Scientist: A phenylalanine on a loop stands out at this site on the MmcQ-like protein from Corynebacterium. Our binder is a nanobody, numbered sequentially along its chain.

Target: MSTPLFDTARARCHDLPGAEKTFPFDGHNADIEVWKVRGKMFAMLTRGVVTLKADPHEAEMLRATHDWIQPGWHMNKRHWISVGDGVFAEGAQYLHDLVTDSYLLVAAGLPRRRRPVDPATFGRDEGG

Starting nanobody: EVQLVESGGGLVQAGGSLRLSCVASGIDGGMGIMAWYRQPPGNERDWVATIPDELEQAADSVKGRFTVSRDNAKNTLYLQMNSLEPEDTATYYCWDLNLEIWGQGTLVTVSS

In silico complex, binder last:
């Protein structure tokens, strides 16, 4: 399904090194789109939201700050958030950064030799 | 160590019922989106049913006969299988999307 929210998130996912789009249920529930790095999920696009991993403290703060951020849709609520269309009030770059942050958290959990980027340094030249 | 352990398989006559269990151990923060798959002898693993209710819940071949449910307090996923047919004979596996792991499987044999 194509929406501005999904198109924005998808474009960033596509640009992240080693990111692969998957549909985990063999065409059944084909509207569940999952992006993985080295076999580990970092983004799920379905039901009008983009579900992303976040540091548990930051996840709590993000939900408290933005009514368009909810606990991860059917995911571990400590580690995952679901981001709605309201993110565009902050701008598309805000969503881009949330996607990148999720990817980096997941990559940091991989064995060092399997990481496509160095999570400590990746993206530090972007915007700042 | 995180593990998914299926149980409840066995030999049953056609028309009978079984309830499979999948217990998640070693997890922190609970179960996510989960599914049952099955692998008939000599064939590839096929999707059977998914939870939560907002998703397509069951494959057409088992719809109305199989019901998936879970008990989050026990970290357990269930598959209730009714009106079993010989074609349901397979090793049944549970899978968790968030953890991206499989269980070891439990064999169901349905005799004529």
């Amino acid at each position: 399904m194509s929406t501005p929210l999904f198109d924005t998130a998808r474009a960033r996912c596509h640009d992240l090194p080693g990111a692969e789009k998957t549909f985990p249920f063999d065409g059944h529930n084909a509207d569940i789109e999952v992006w993985k790095v080295r076999g580990k999920m970092f983004a799920m696009l379905t039901r009008g939201v983009v579900t992303l991993k976040a540091d548990p403290h930051e996840a709590e703060m993000l939900r408290a700050t933005h009514d368009w951020i909810q606990p991860g849709w059917h995911m571990n609520k400590r580690h995952w958030i679901s981001v709605g269309d309201g993110v565009f009030a902050e701008g598309a770059q805000y969503l881009h950064d949330l996607v990148t942050d999720s990817y980096l958290l997941v990559a940091a959990g991989l064995p060092r030799r399997r990481r496509p980027v160095d999570p400590a340094t990746f993206g530090r030249d972007e915007g700042g | 160590e995180v593990q998914l352990v299926e149980s409840g398989g066995g030999l049953v006559q056609a028309g009978g019922s079984l309830r499979l269990s999948c217990v998640a151990s070693g997890i922190d923060g609970g179960m996510g989106i989960m599914a049952w798959y099955r692998q008939p002898p000599g064939n590839e693993r096929d999707w059977v049913a998914t939870i939560p209710d907002e998703l397509e819940q069951a494959a057409d071949s088992v719809k109305g006969r199989f019901t998936v449910s879970r008990d989050n307090a026990k970290n357990t996923l269930y598959l209730q299988m009714n009106s079993l047919e010989p074609e349901d004979t397979a090793t049944y596996y549970c899978w968790d999307l968030n953890l991206e792991i499989w269980g070891q499987g439990t064999l169901v044999t349905v005799s004529s």

Colleague: That is the target's Phe25, with Trp73, His74 and Met75 on another loop and Met41 and Met44 on a strand. All structures and binding effects here are computed, not measured. We compare each variant with the reference, the best design so far.

Scientist: By your best estimate, does the nanobody's Asp28 to Glu, in CDR1, strengthen, weaken or preserve binding?

Colleague: Preserves it, by this estimate. Either acid forms a salt bridge with the target's Arg78 and a backbone hydrogen bond to its Asn76. Glutamate also hydrogen-bonds to its His79, without evident benefit, so the reference stays.

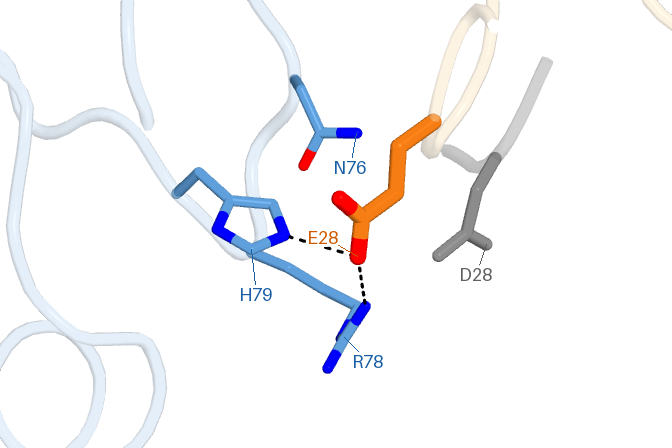
Asp28 to Glu beside Asn76, Arg78 and His79, with the old side chain gray, the new orange and target residues blue. In every panel, a dashed line is a polar contact in that particular model; a bond that most other predictions lack is treated as absent in the text.

Scientist: Do Gly32 to Pro in CDR1 and Thr50 to Ser in CDR2 weaken or strengthen predicted binding?

Colleague: They weaken it, leaving no reliable pose. In the reference, Gly32 grazes the target's His74 and Thr50 rests against its Phe25. Proline restricts the backbone and serine lacks threonine's methyl group; either could be responsible.

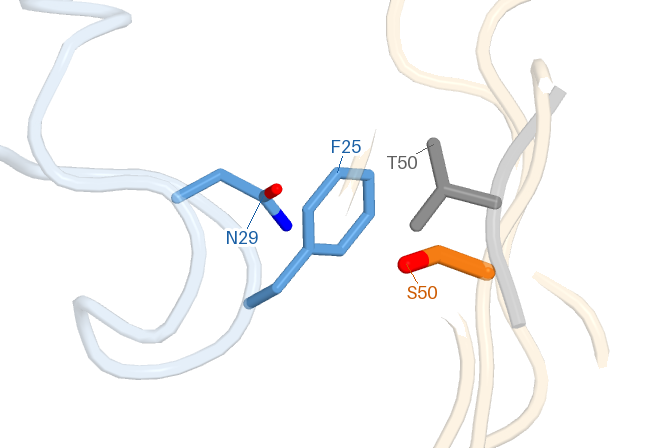
Thr50 to Ser near the target's Phe25 and Asn29.

Scientist: Does computed binding rise after Glu100 to Asp, in CDR3?

Colleague: No, it stays flat. Glutamate lies against the target's Lys40 and hydrogen-bonds to its Met41 backbone; the shorter aspartate pairs with its Lys36 instead. The trade looks even, and Glu100 stays.

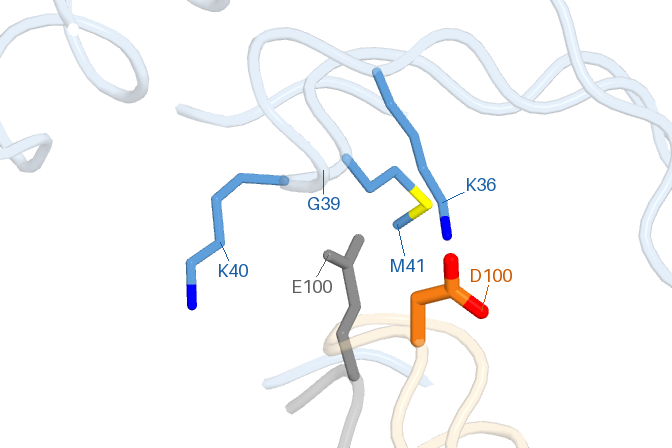
Glu100 to Asp near the target's Lys36, Lys40 and Met41.

Scientist: Is predicted binding better after Asp28 to Glu with Gly32 to Lys, or not?

Colleague: It's worse, and the pose is uncertain. Glu28 alone is neutral, which points to the lysine, perhaps too bulky beside the target's His74.

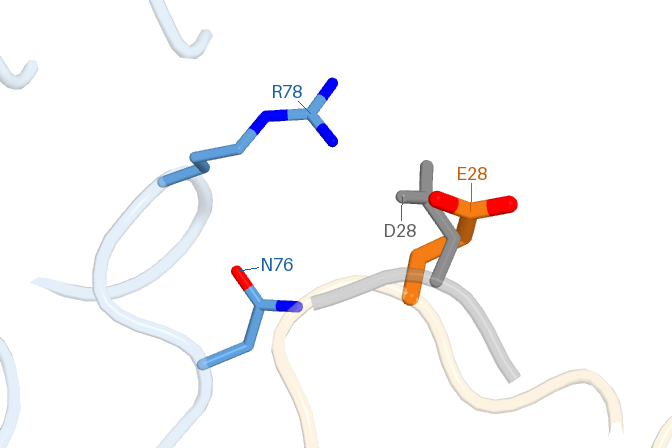
Asp28 to Glu, overlaid on the earlier pose, near the target's Asn76 and Arg78.

Scientist: What's your estimate for Met31 to Ile in CDR1 with Asn98 to Glu in CDR3?

Colleague: Stronger binding, by this estimate, so this becomes the reference. Neither residue at 31 makes lasting contact. Glu98 keeps asparagine's contact with the target's Met75 and hydrogen bond to its Trp80, and now also packs against that ring. Its extra length may help, but the mutations aren't tested separately.

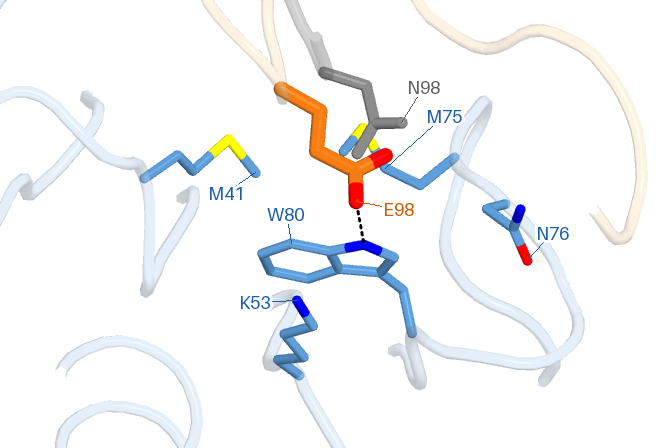
Asn98 to Glu near the target's Met41, Met75 and Trp80.

Scientist: Do Asp28 to Glu and Gly29 to Ala weaken or strengthen modelled binding?

Colleague: They strengthen it, and both carry forward. Yet Glu28 gives up the target's Asn76 and Arg78, and Ala29, like the glycine, only brushes Asn76. Elsewhere, the nanobody's Ala35 and Tyr37 gain contacts with the target's Phe25. The loop may settle differently, but the local contacts don't explain the gain.

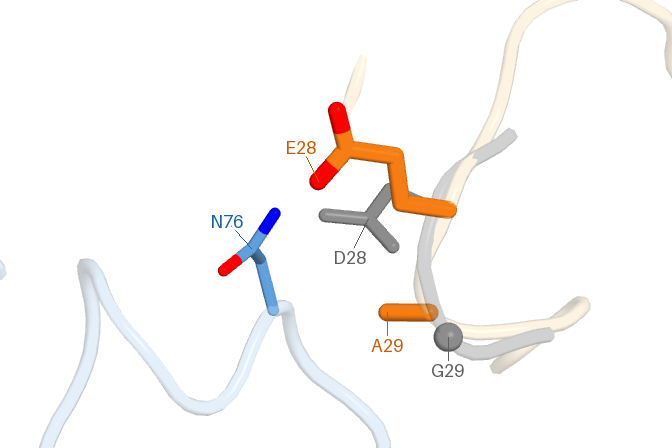
Asp28 to Glu and Gly29 to Ala near the target's Asn76, with the old binder overlaid on the new pose.

Scientist: Does predicted binding rise after Glu56 to Asp in CDR2 with Glu98 to Leu?

Colleague: No, it falls. Position 56 trades packing against the target's His28 for a backbone hydrogen bond to its Asn29. Leu98 nestles against the target's Met41, Met75 and Trp80, but loses glutamate's hydrogen bond to the Asn76 backbone. Greasy contact may not be enough there, though Asp56 could also be the cause.

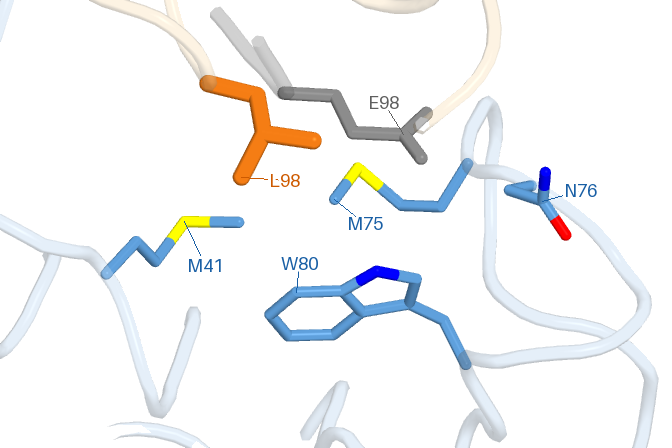
Glu98 to Leu among the target's Met41, Met75, Asn76 and Trp80.

Scientist: Is computed binding better after Ile33 to Ser in CDR1 with Glu98 to Asn?

Colleague: It's much worse, with no dependable pose. The reference's Ile33 sits among the target's Phe25, Met44, Trp73 and His74, a largely hydrophobic patch that small, polar serine would fill poorly. That seems the likelier cause, since the starting design docks with Asn98, but undoing Glu98 may contribute.

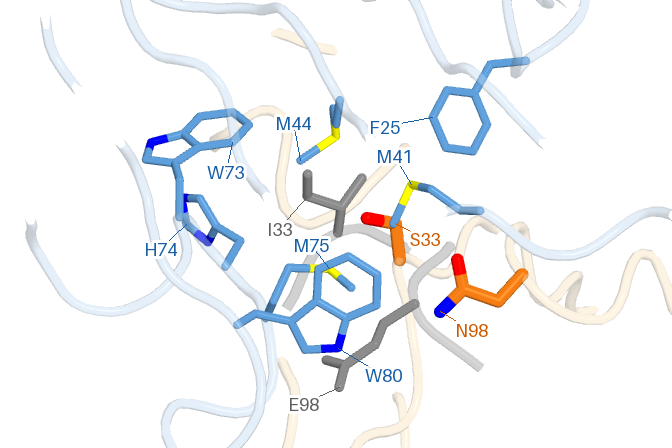
Ile33 to Ser and Glu98 to Asn near the target's Phe25, Met44, Trp73, Met75 and Trp80.

Scientist: Would you estimate that Leu99 to Pro, in CDR3, strengthens, weakens or preserves binding?

Colleague: Strengthens, by this estimate, giving a new reference. Neither residue holds onto the target, although neighboring Glu100 gains a salt bridge with the target's Lys36. Proline may steady CDR3 in a useful shape.

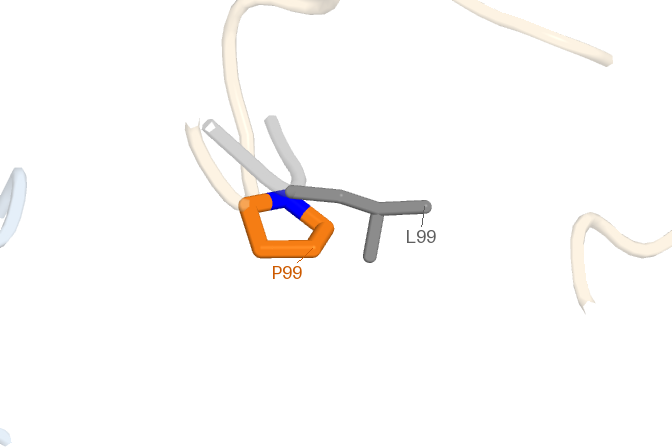
Leu99 to Pro, with no target residue close enough to draw.

Scientist: Do Leu55 to Tyr in CDR2 and Leu97 to Phe in CDR3 weaken or strengthen predicted binding?

Colleague: They weaken it greatly. Tyr55 keeps the target's Ile32 and Trp73 but loses its Phe25. Leu97 touches the target's Met41, while Phe97 also reaches its Pro24, Phe25, Val34, Met44 and Met75. Wider contact needn't mean better fit; either new ring may crowd the interface.

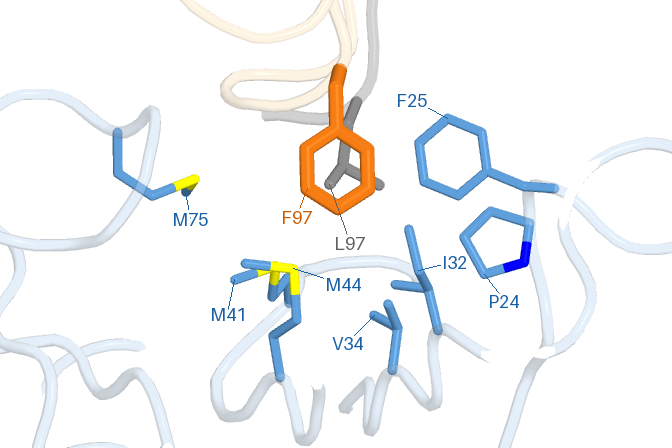
Leu97 to Phe among the target's Phe25, Val34, Met41 and Met44.

Scientist: Does modelled binding rise after Pro52 to Ala in CDR2 with Leu97 to Ile?

Colleague: No, it falls sharply, and the pose moves. Position 52 switches from the target's His74 to its Trp73, while Ile97 keeps its contact with Met41. Alanine's smaller surface or isoleucine's different branching could spoil the fit.

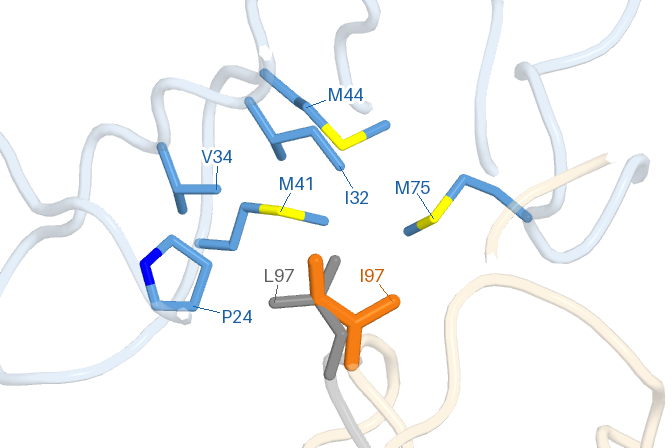
Leu97 to Ile near the target's Val34, Met41 and Met44.

Scientist: Is predicted binding better after Gly32 to Arg with Trp95 to Asp in CDR3?

Colleague: It's far worse. Trp95 lies against the target's Pro24 and Phe25, whereas aspartate hardly reaches Phe25 and puts a charge beside nonpolar rings. Arg32 only skims the target's His74 and Met75. Losing tryptophan plausibly hurts, though arginine may too.

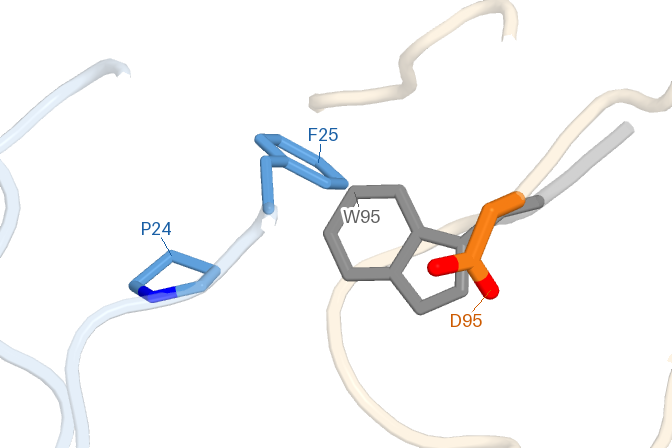
Trp95 to Asp beside the target's Pro24 and Phe25.

Scientist: What's your estimate for Leu97 to Trp with Glu98 to Arg?

Colleague: Much weaker binding, by this estimate, and no trustworthy pose. In the reference both positions touch the target's Met41, and Glu98 also meets its Met75 and Trp80. Added bulk, reversed charge or both may disrupt that arrangement.

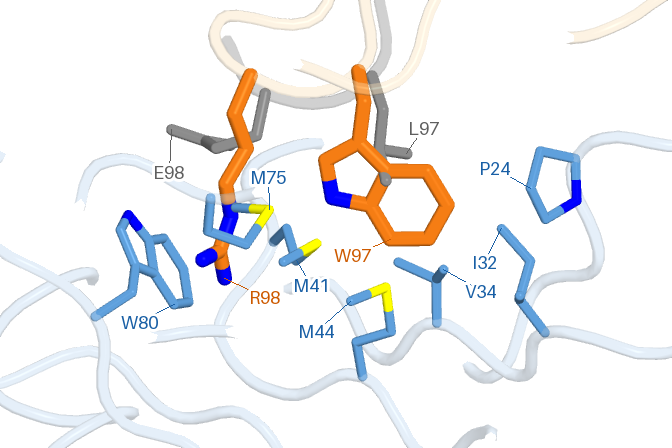
Leu97 to Trp and Glu98 to Arg, overlaid on the earlier pose, near the target's Met41, Met75 and Trp80.

Scientist: Do Gly32 to Gln and Leu97 to Trp weaken or strengthen computed binding?

Colleague: They weaken it severely. Gln32 merely brushes the target's His74, Met75 and Asn76. Trp97 spreads from the target's Met41 to its Ile32, Met44 and Met75, while the nanobody's Ile33 loses Met44. That suggests crowding, though every variant replacing Gly32 also fares worse.

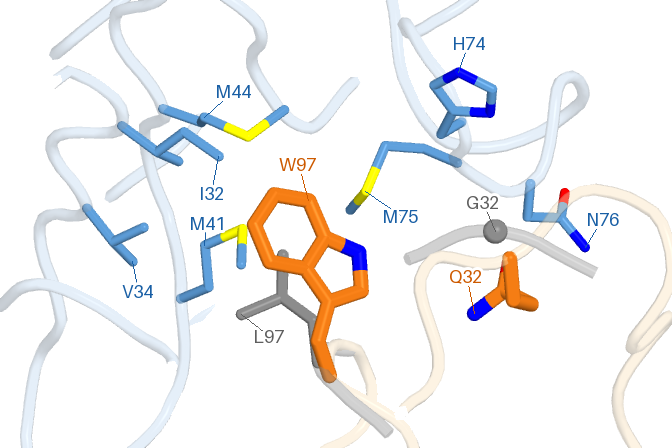
Leu97 to Trp and Gly32 to Gln near the target's Met41, Met44, His74 and Met75.

Scientist: Does predicted binding rise after Ile27 to Met in CDR1 with Pro52 to Ile?

Colleague: Yes, it rises, and this becomes the reference. Position 27 stays clear of the target. Where Pro52 meets only the target's His74, isoleucine also covers its Phe25 and Trp73. The pose shifts, and the nanobody's Gly30 and Gly32 backbones hydrogen-bond to His74. Fuller hydrophobic packing is a plausible reason, though Met27 may contribute.

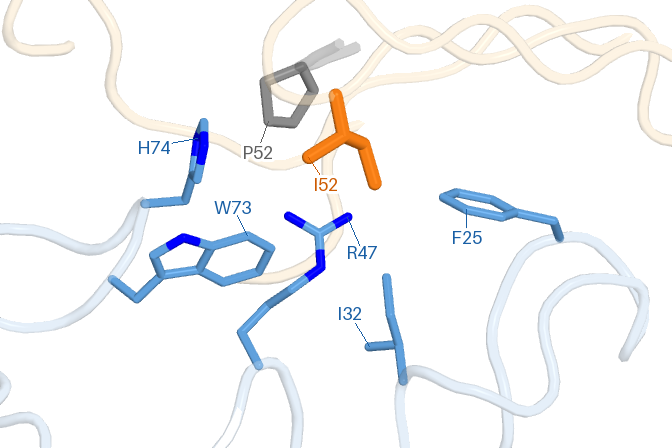
Pro52 to Ile against the target's Phe25, Trp73 and His74.

Scientist: Is modelled binding better after Asp53 to Ser, in CDR2?

Colleague: It's much worse. Asp53 forms a salt bridge with the target's Arg47 and a hydrogen bond to its His74. Neutral, shorter serine keeps neither, and the nanobody's Gly30 and Ile31 lose His74 too. The aspartate seems to anchor this edge.

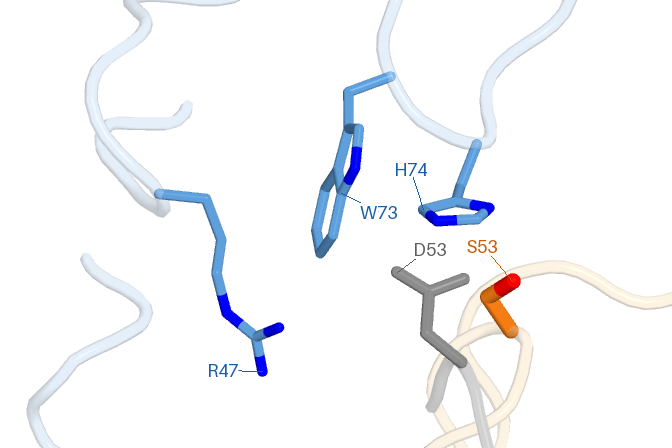
Asp53 to Ser near the target's Arg47, Trp73 and His74.

Scientist: Which design is best overall?

Colleague: The one carrying Met27, Glu28, Ala29, Ile31, Ile52, Glu98 and Pro99. It is predicted to bind far better than the starting design, with a confidently modelled interface.

Final nanobody: EVQLVESGGGLVQAGGSLRLSCVASGMEAGIGIMAWYRQPPGNERDWVATIIDELEQAADSVKGRFTVSRDNAKNTLYLQMNSLEPEDTATYYCWDLEPEIWGQGTLVTVSS

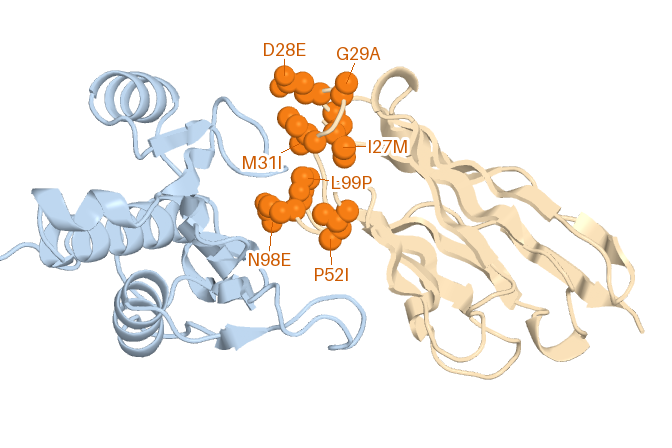
The final complex, with the target pale blue, the nanobody pale orange and side chains that differ from the start as orange spheres.

Scientist: So what does this target want from a binder?

Colleague: The predictions favor hydrophobic cover around its Phe25, chiefly from the nanobody's Ile33, Trp47, Ile52 and Trp95, with both isoleucines also meeting its Trp73 and His74. They favor Asp53 facing the target's Arg47 and His74, and glycine at 32, whose backbone bonds to that histidine. In CDR3, they favor a modest leucine at 97 against the target's Met41, glutamate at 98 beside its Met75 and Trp80, and proline at 99.

The clearest thing to avoid is losing the acid at 53. The evidence from paired mutations is less certain, but it argues against side chains at 32, aromatic rings at 97, and small polar residues at 33 or 95.